# Designing a minibinder for a PA14 domain-containing protein

The target is a PA14 domain-containing protein from Paenibacillus mucilaginosus.

Target sequence: MTALEPGAGFDAAGWAAGQAPLGRTRDASRQRGIATALPAGPSPAYYFRHAFQLDEPPKEGQEWTLQAAYEDGIIVYLNGVEVARDSIRDGLVDDRTLGVPHSGVIYESFPLEAYLELLKQGTNMLAVEVHGSHPDTPELWFDLSLTVRERPAAGGGGAP

Starting minibinder: QEEEVVSVEIEIEDDDDGGRRRIRIRILVYRNDDDGNPIYSSYLVEIEYDDDDDEPVIIRIILRNGYWEIR

All structures and binding effects here are computed, not measured.

## Strands 3 to 5 and the turn at 65 and 66

What does I39Y/I62T/N65P do to the starting binder? The predicted effect is strongly positive, and this design becomes the baseline. On strand 4, T62 hydrogen-bonds to target T147, giving up isoleucine's hydrophobic contacts and backbone bond to target L146. In the turn, P65 rests against target H50 instead of bonding to target D143 and L144, while Y39 on strand 3 grazes target Q19. The pose shifts and binder I59 replaces I58 in pairing with target E150, so a better strand register may be responsible.

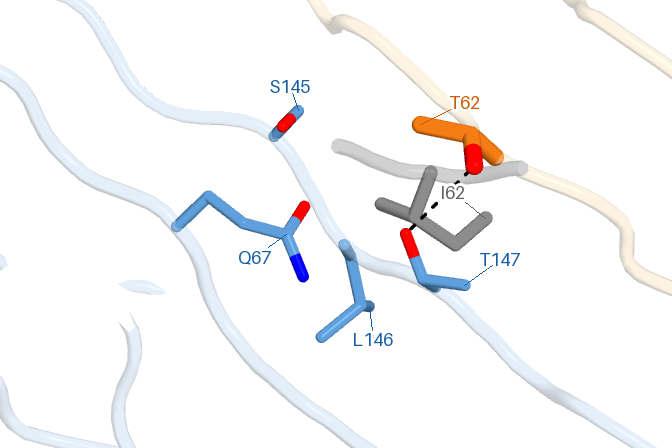
I62T near target S145, L146 and T147, with the old binder overlaid on the new pose: old side chain gray, new orange, target blue. These views use one predicted model apiece and draw its polar contacts as dashes; the discussion ignores those that don't recur across predictions.

How does R60Q/G66F compare? It ranks worse. Q60 removes a positive charge near target R149, and F66 trades a backbone bond to target Q19 for packing against it. The pose shifts again, costing binder I58 and I59 their packing. The turn may prefer glycine's flexibility.

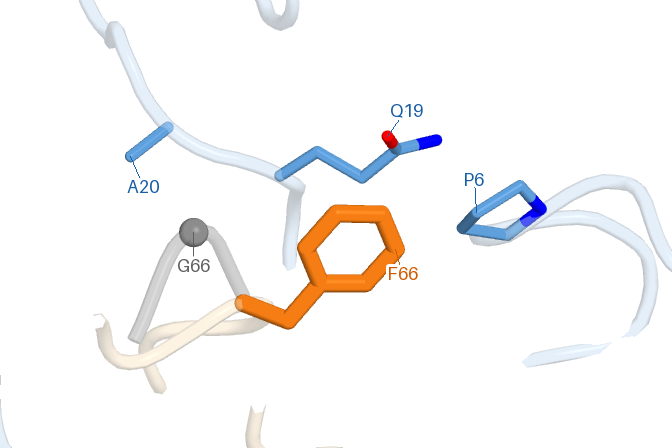
G66F with target P6, Q19 and A20.

What follows from D34S/W68M? The design is predicted to bind much more weakly. Binder loop position 34 makes no steady contact either way. On strand 5, W68 fills a largely hydrophobic pocket, and methionine keeps target L22, F48 and F142 but misses L126, V128 and L144. An underfilled pocket is the likely cause.

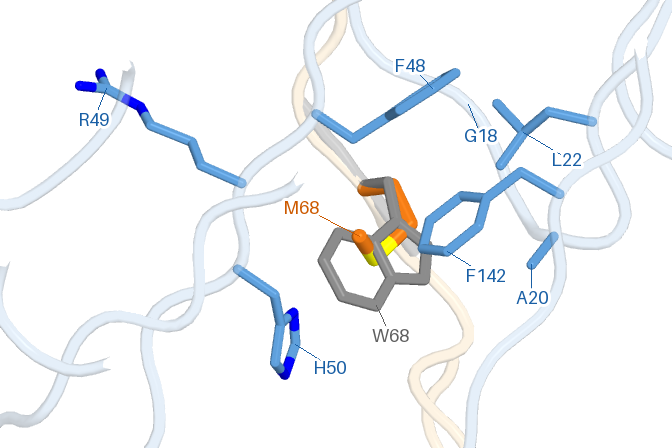
W68M with target L22, F48, R49, H50 and F142.

Where does Y39R/Y40F/E69K rank? It ranks worse than the baseline. On strand 5, K69 keeps the backbone pairing with target R49 but loses glutamate's salt bridge to it, a plausible cost. On strand 3, R39 reaches target A17, and F40 no longer packs against target Q19.

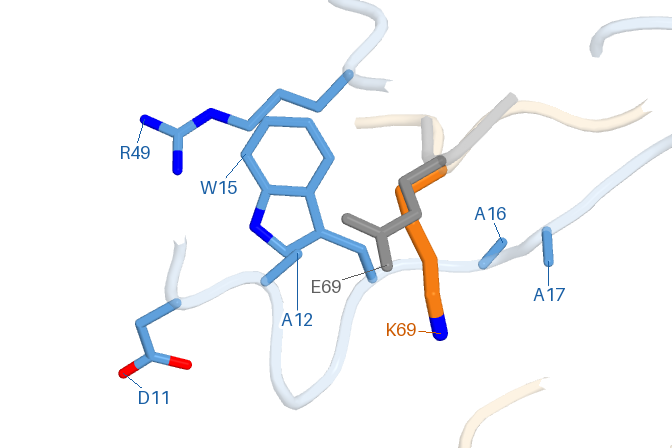
E69K with target A12, W15 and R49.

## Along strands 4 and 5

What is the effect of P56I/Y67R/I70V? It is computed to be favorable, and all three edits enter the baseline. I56 touches target P152 as proline did, and R67 retains tyrosine's contacts with target A17 and H50. The smaller V70 leaves target A17 but still meets A16, L22, L38 and F48. These modest differences do not explain the gain.

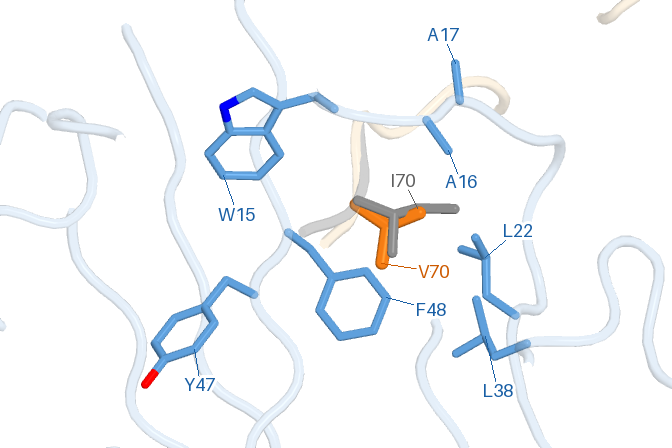
I70V with target A16, A17, L22, L38 and F48.

How does V57I/R60Y/R71F fare? The predicted effect is negative. Binder position 57 remains marginal, Y60 still lies against target T147 and R149, and F71 keeps arginine's contacts with target W15 and Y47. The clearest losses are indirect: binder I59 leaves target P152, and binder V70 leaves target L22. The cause is uncertain.

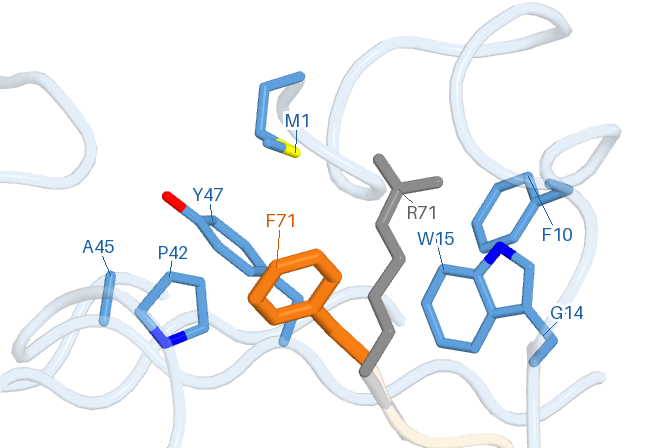
R71F with target W15 and Y47.

What happens with I58G/R64G/E69D? It is predicted to be severely damaging, and no reliable bound structure emerges. The glycines remove the side chains that packed on target R149 and formed a salt bridge with target D143, and they may destabilize strand 4. Aspartate keeps the charge at binder position 69 but has less reach. Any of these could contribute.

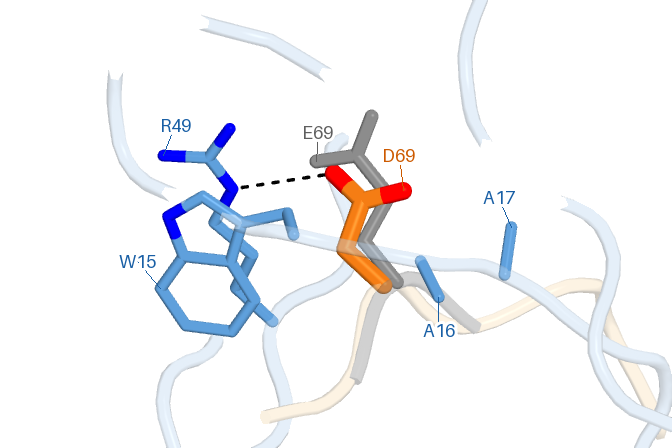
E69D with target W15, A16, A17 and R49.

What does I59G/E69F/R71D bring? It ranks far worse. All three positions keep their backbone bonds, but G59 loses packing on target P152, F69 loses target W15 and the R49 salt bridge, and D71 stops packing on target W15 and Y47. Backbone pairing apparently needs support from the side chains.

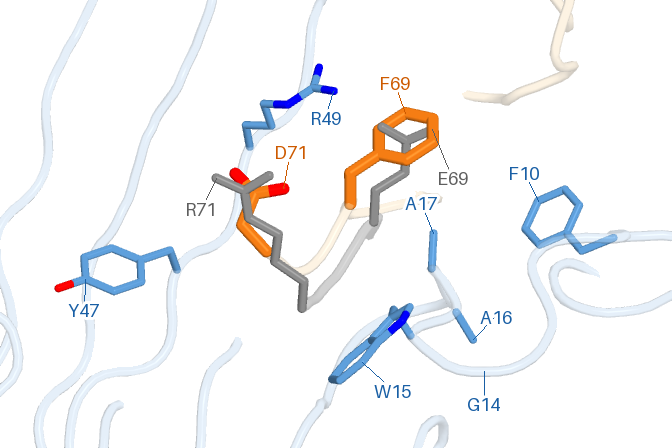
E69F/R71D with target W15, A17, Y47 and R49.

## Around the hairpin

How does R64E/G66S/E69G affect binding? The design is predicted to bind far more weakly. E64 gives up the salt bridge to target D143, whose charge it now shares, and G69 gives up the one to target R49. S66 preserves the backbone bond to target A20. Losing both ion pairs is a reasonable explanation.

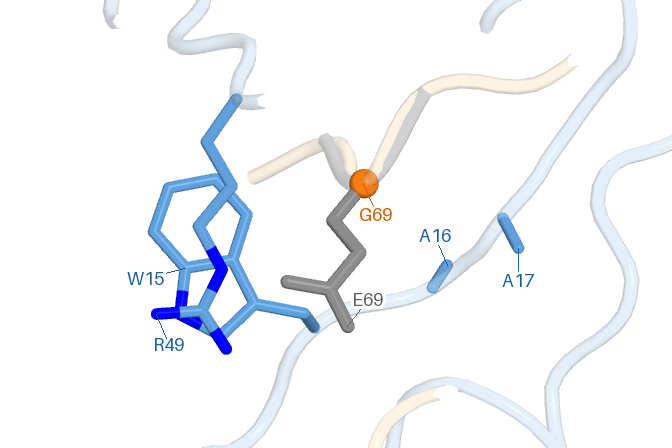
E69G with target W15 and R49.

What about L63M/R64M/E69R? This combination is computed to be unfavorable. M63 adds packing on target F52 and L146, and R69 spreads across target A12, W15 and A17. However, the salt bridges to target D143 and R49 both disappear, and the added packing seems insufficient to compensate.

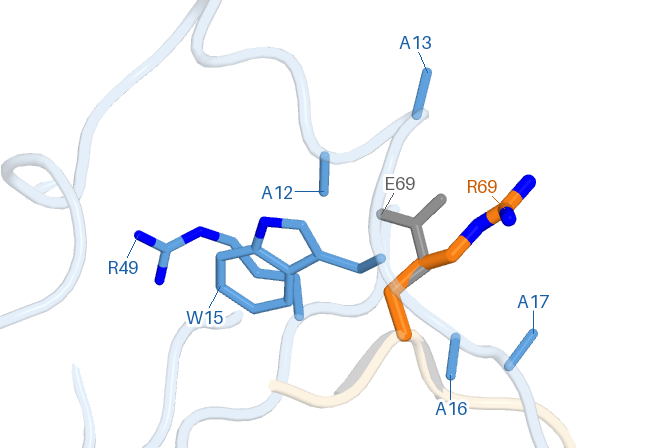
E69R with target A12, W15, A17 and R49.

## The outer ends of the strands

What comes of I58W/V70M/R71I? It is predicted to be tolerated, ranking about level, and the baseline stays. W58 still packs on target R149, M70 exchanges target L38 for A17 and T36, and I71 still covers target W15 and Y47. These positions seem to accept varied nonpolar side chains, though opposing effects could cancel.

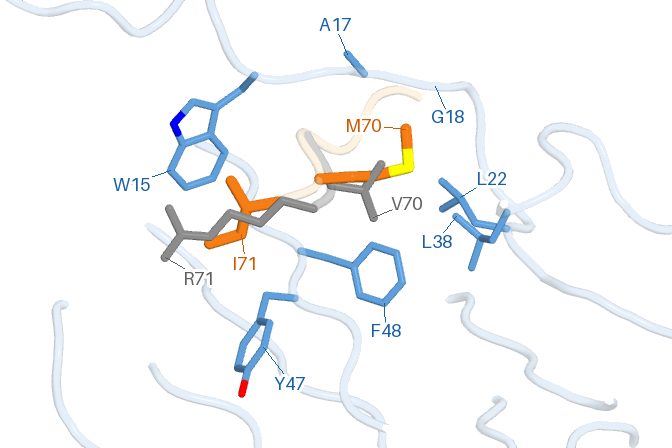
V70M/R71I with target W15, A17, L22, L38, Y47 and F48.

Where does Y39S/I59K land? It ranks far worse. S39 gains a hydrogen bond to target Q19, but binder Y40 stops packing there. K59 keeps its backbone bond to target E150 while losing P152. That contact also vanishes in the preceding, tolerated design, so its loss is an incomplete explanation. Isoleucine may also help by stabilizing strand 4.

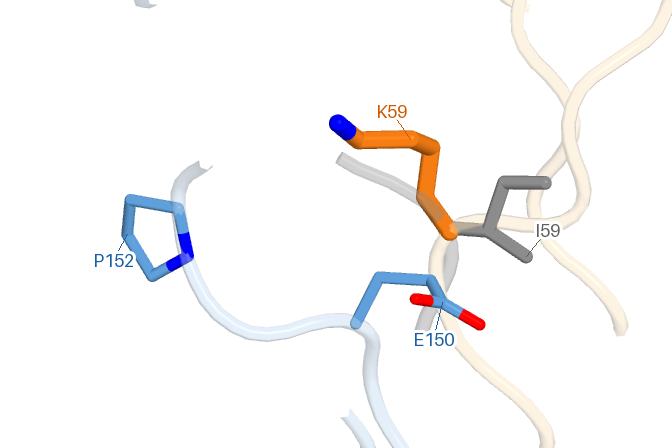
I59K with target E150 and P152.

## The faces near target R49, Q19 and R149

What does I58M/G66T/E69Q change? The predicted effect is strongly negative. M58 and T66 retain their predecessors' contacts, and Q69 still packs on target W15 and R49, with a neutral hydrogen bond replacing the salt bridge. Charge may therefore matter beyond shape, although the turn also loses its glycine and binder Y40 detaches from target Q19.

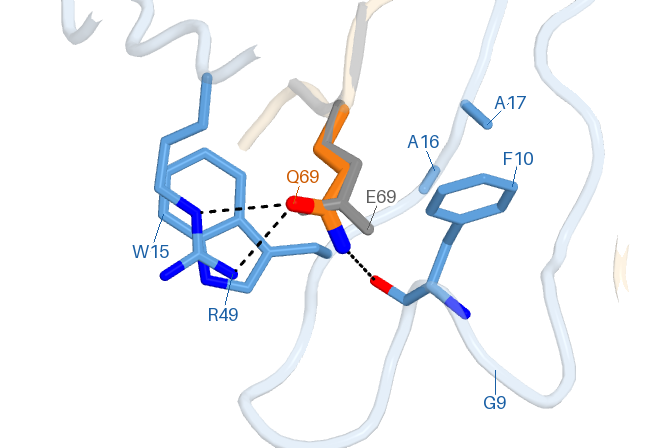
E69Q with target W15 and R49.

How does Y39H/L63I/E69A perform? It is computed to be highly unfavorable. H39 grazes target Q19 as before, and I63 keeps the backbone bond to target L146. A69 touches target W15 but loses side-chain contact with R49, again suggesting a role for glutamate. Charge alone cannot explain the pattern, since the designs with K69 or R69 lose less, albeit with different accompanying edits.

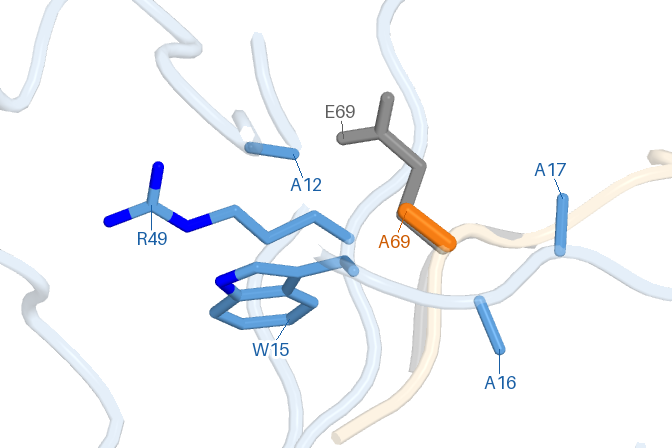
E69A with target W15 and R49.

What is the result of Y40E/I56M/P65E? The design is predicted to bind more weakly. M56 and E65 keep their contacts with target P152 and H50, respectively. E40 holds the backbone bond to target Q19 but loses the ring's packing. That loss, or a looser turn without proline, could account for the decline.

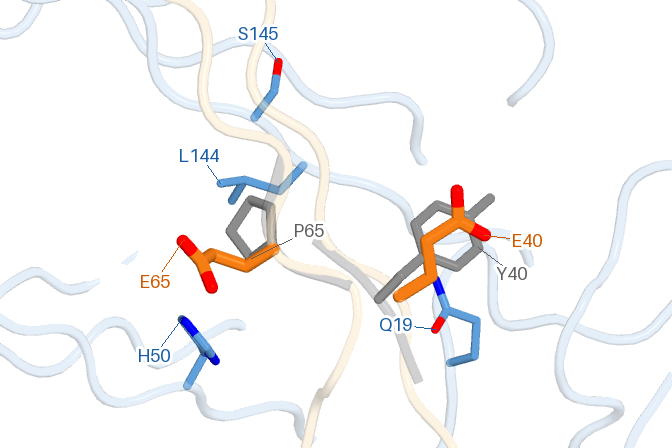
P65E/Y40E with target Q19 and H50.

How does I58L/R60E compare with the baseline? It is predicted to be advantageous, and both edits are kept. E60 replaces a like-charge encounter with a salt bridge to target R149, while L58 extends its packing to target R151. The designs with neutral Q60 or Y60 ranked worse, which hints that forming the ion pair matters more than removing repulsion, though neither edit is tested alone.

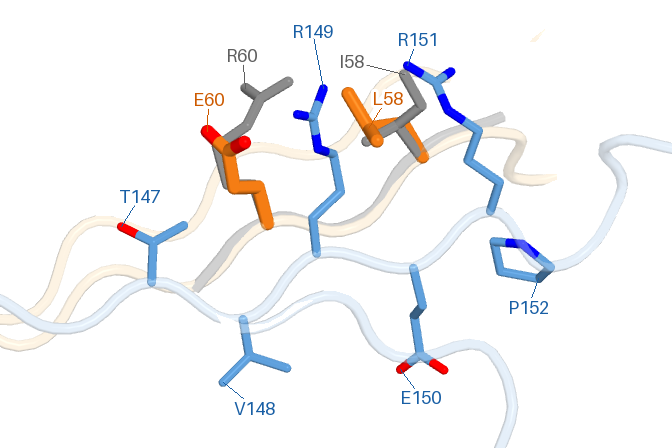
R60E/I58L with target T147, R149 and R151.

## What the target asks of a binder

The best design carries I39Y/P56I/I58L/R60E/I62T/N65P/Y67R/I70V. It ranks far better than the start and has a confidently predicted interface.

Final minibinder: QEEEVVSVEIEIEDDDDGGRRRIRIRILVYRNDDDGNPYYSSYLVEIEYDDDDDEIVLIEITLRPGRWEVR

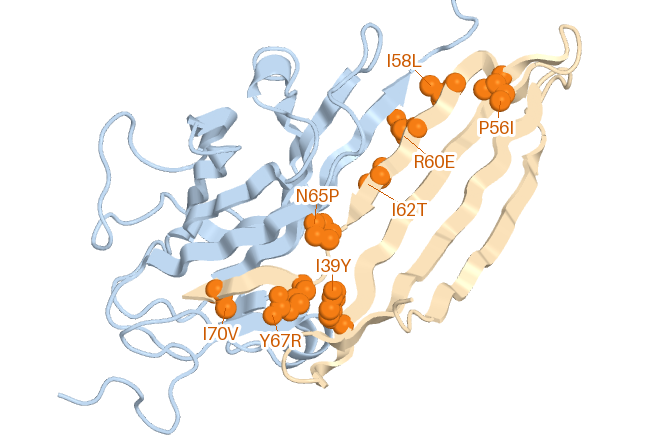
The final complex, with the target pale blue, the binder pale orange and side chains that differ from the start as orange spheres.

The predictions favor a hairpin whose strand 4 pairs with target L146, V148 and E150, and whose strand 5 pairs with target A16, G18, Y47 and R49. Binder W68 supplies a large aromatic anchor, and V70 packs nearby against target L22, L38 and F48.

They also favor complementary charges: binder E69 with target R49, E60 with target R149, and R64 with target D143. The preferred design has polar T62 beside target T147, a P65–G66 turn, aromatic Y40 against target Q19, and aliphatic residues at 56, 58 and 59 near target R149 to P152. Binder positions 58, 70 and 71 appear to allow some variety.

The predictions argue against shrinking W68, replacing E69, R64, I59 or G66, and putting glycine into the paired strands. Because every design combines edits, each single-position preference remains an inference.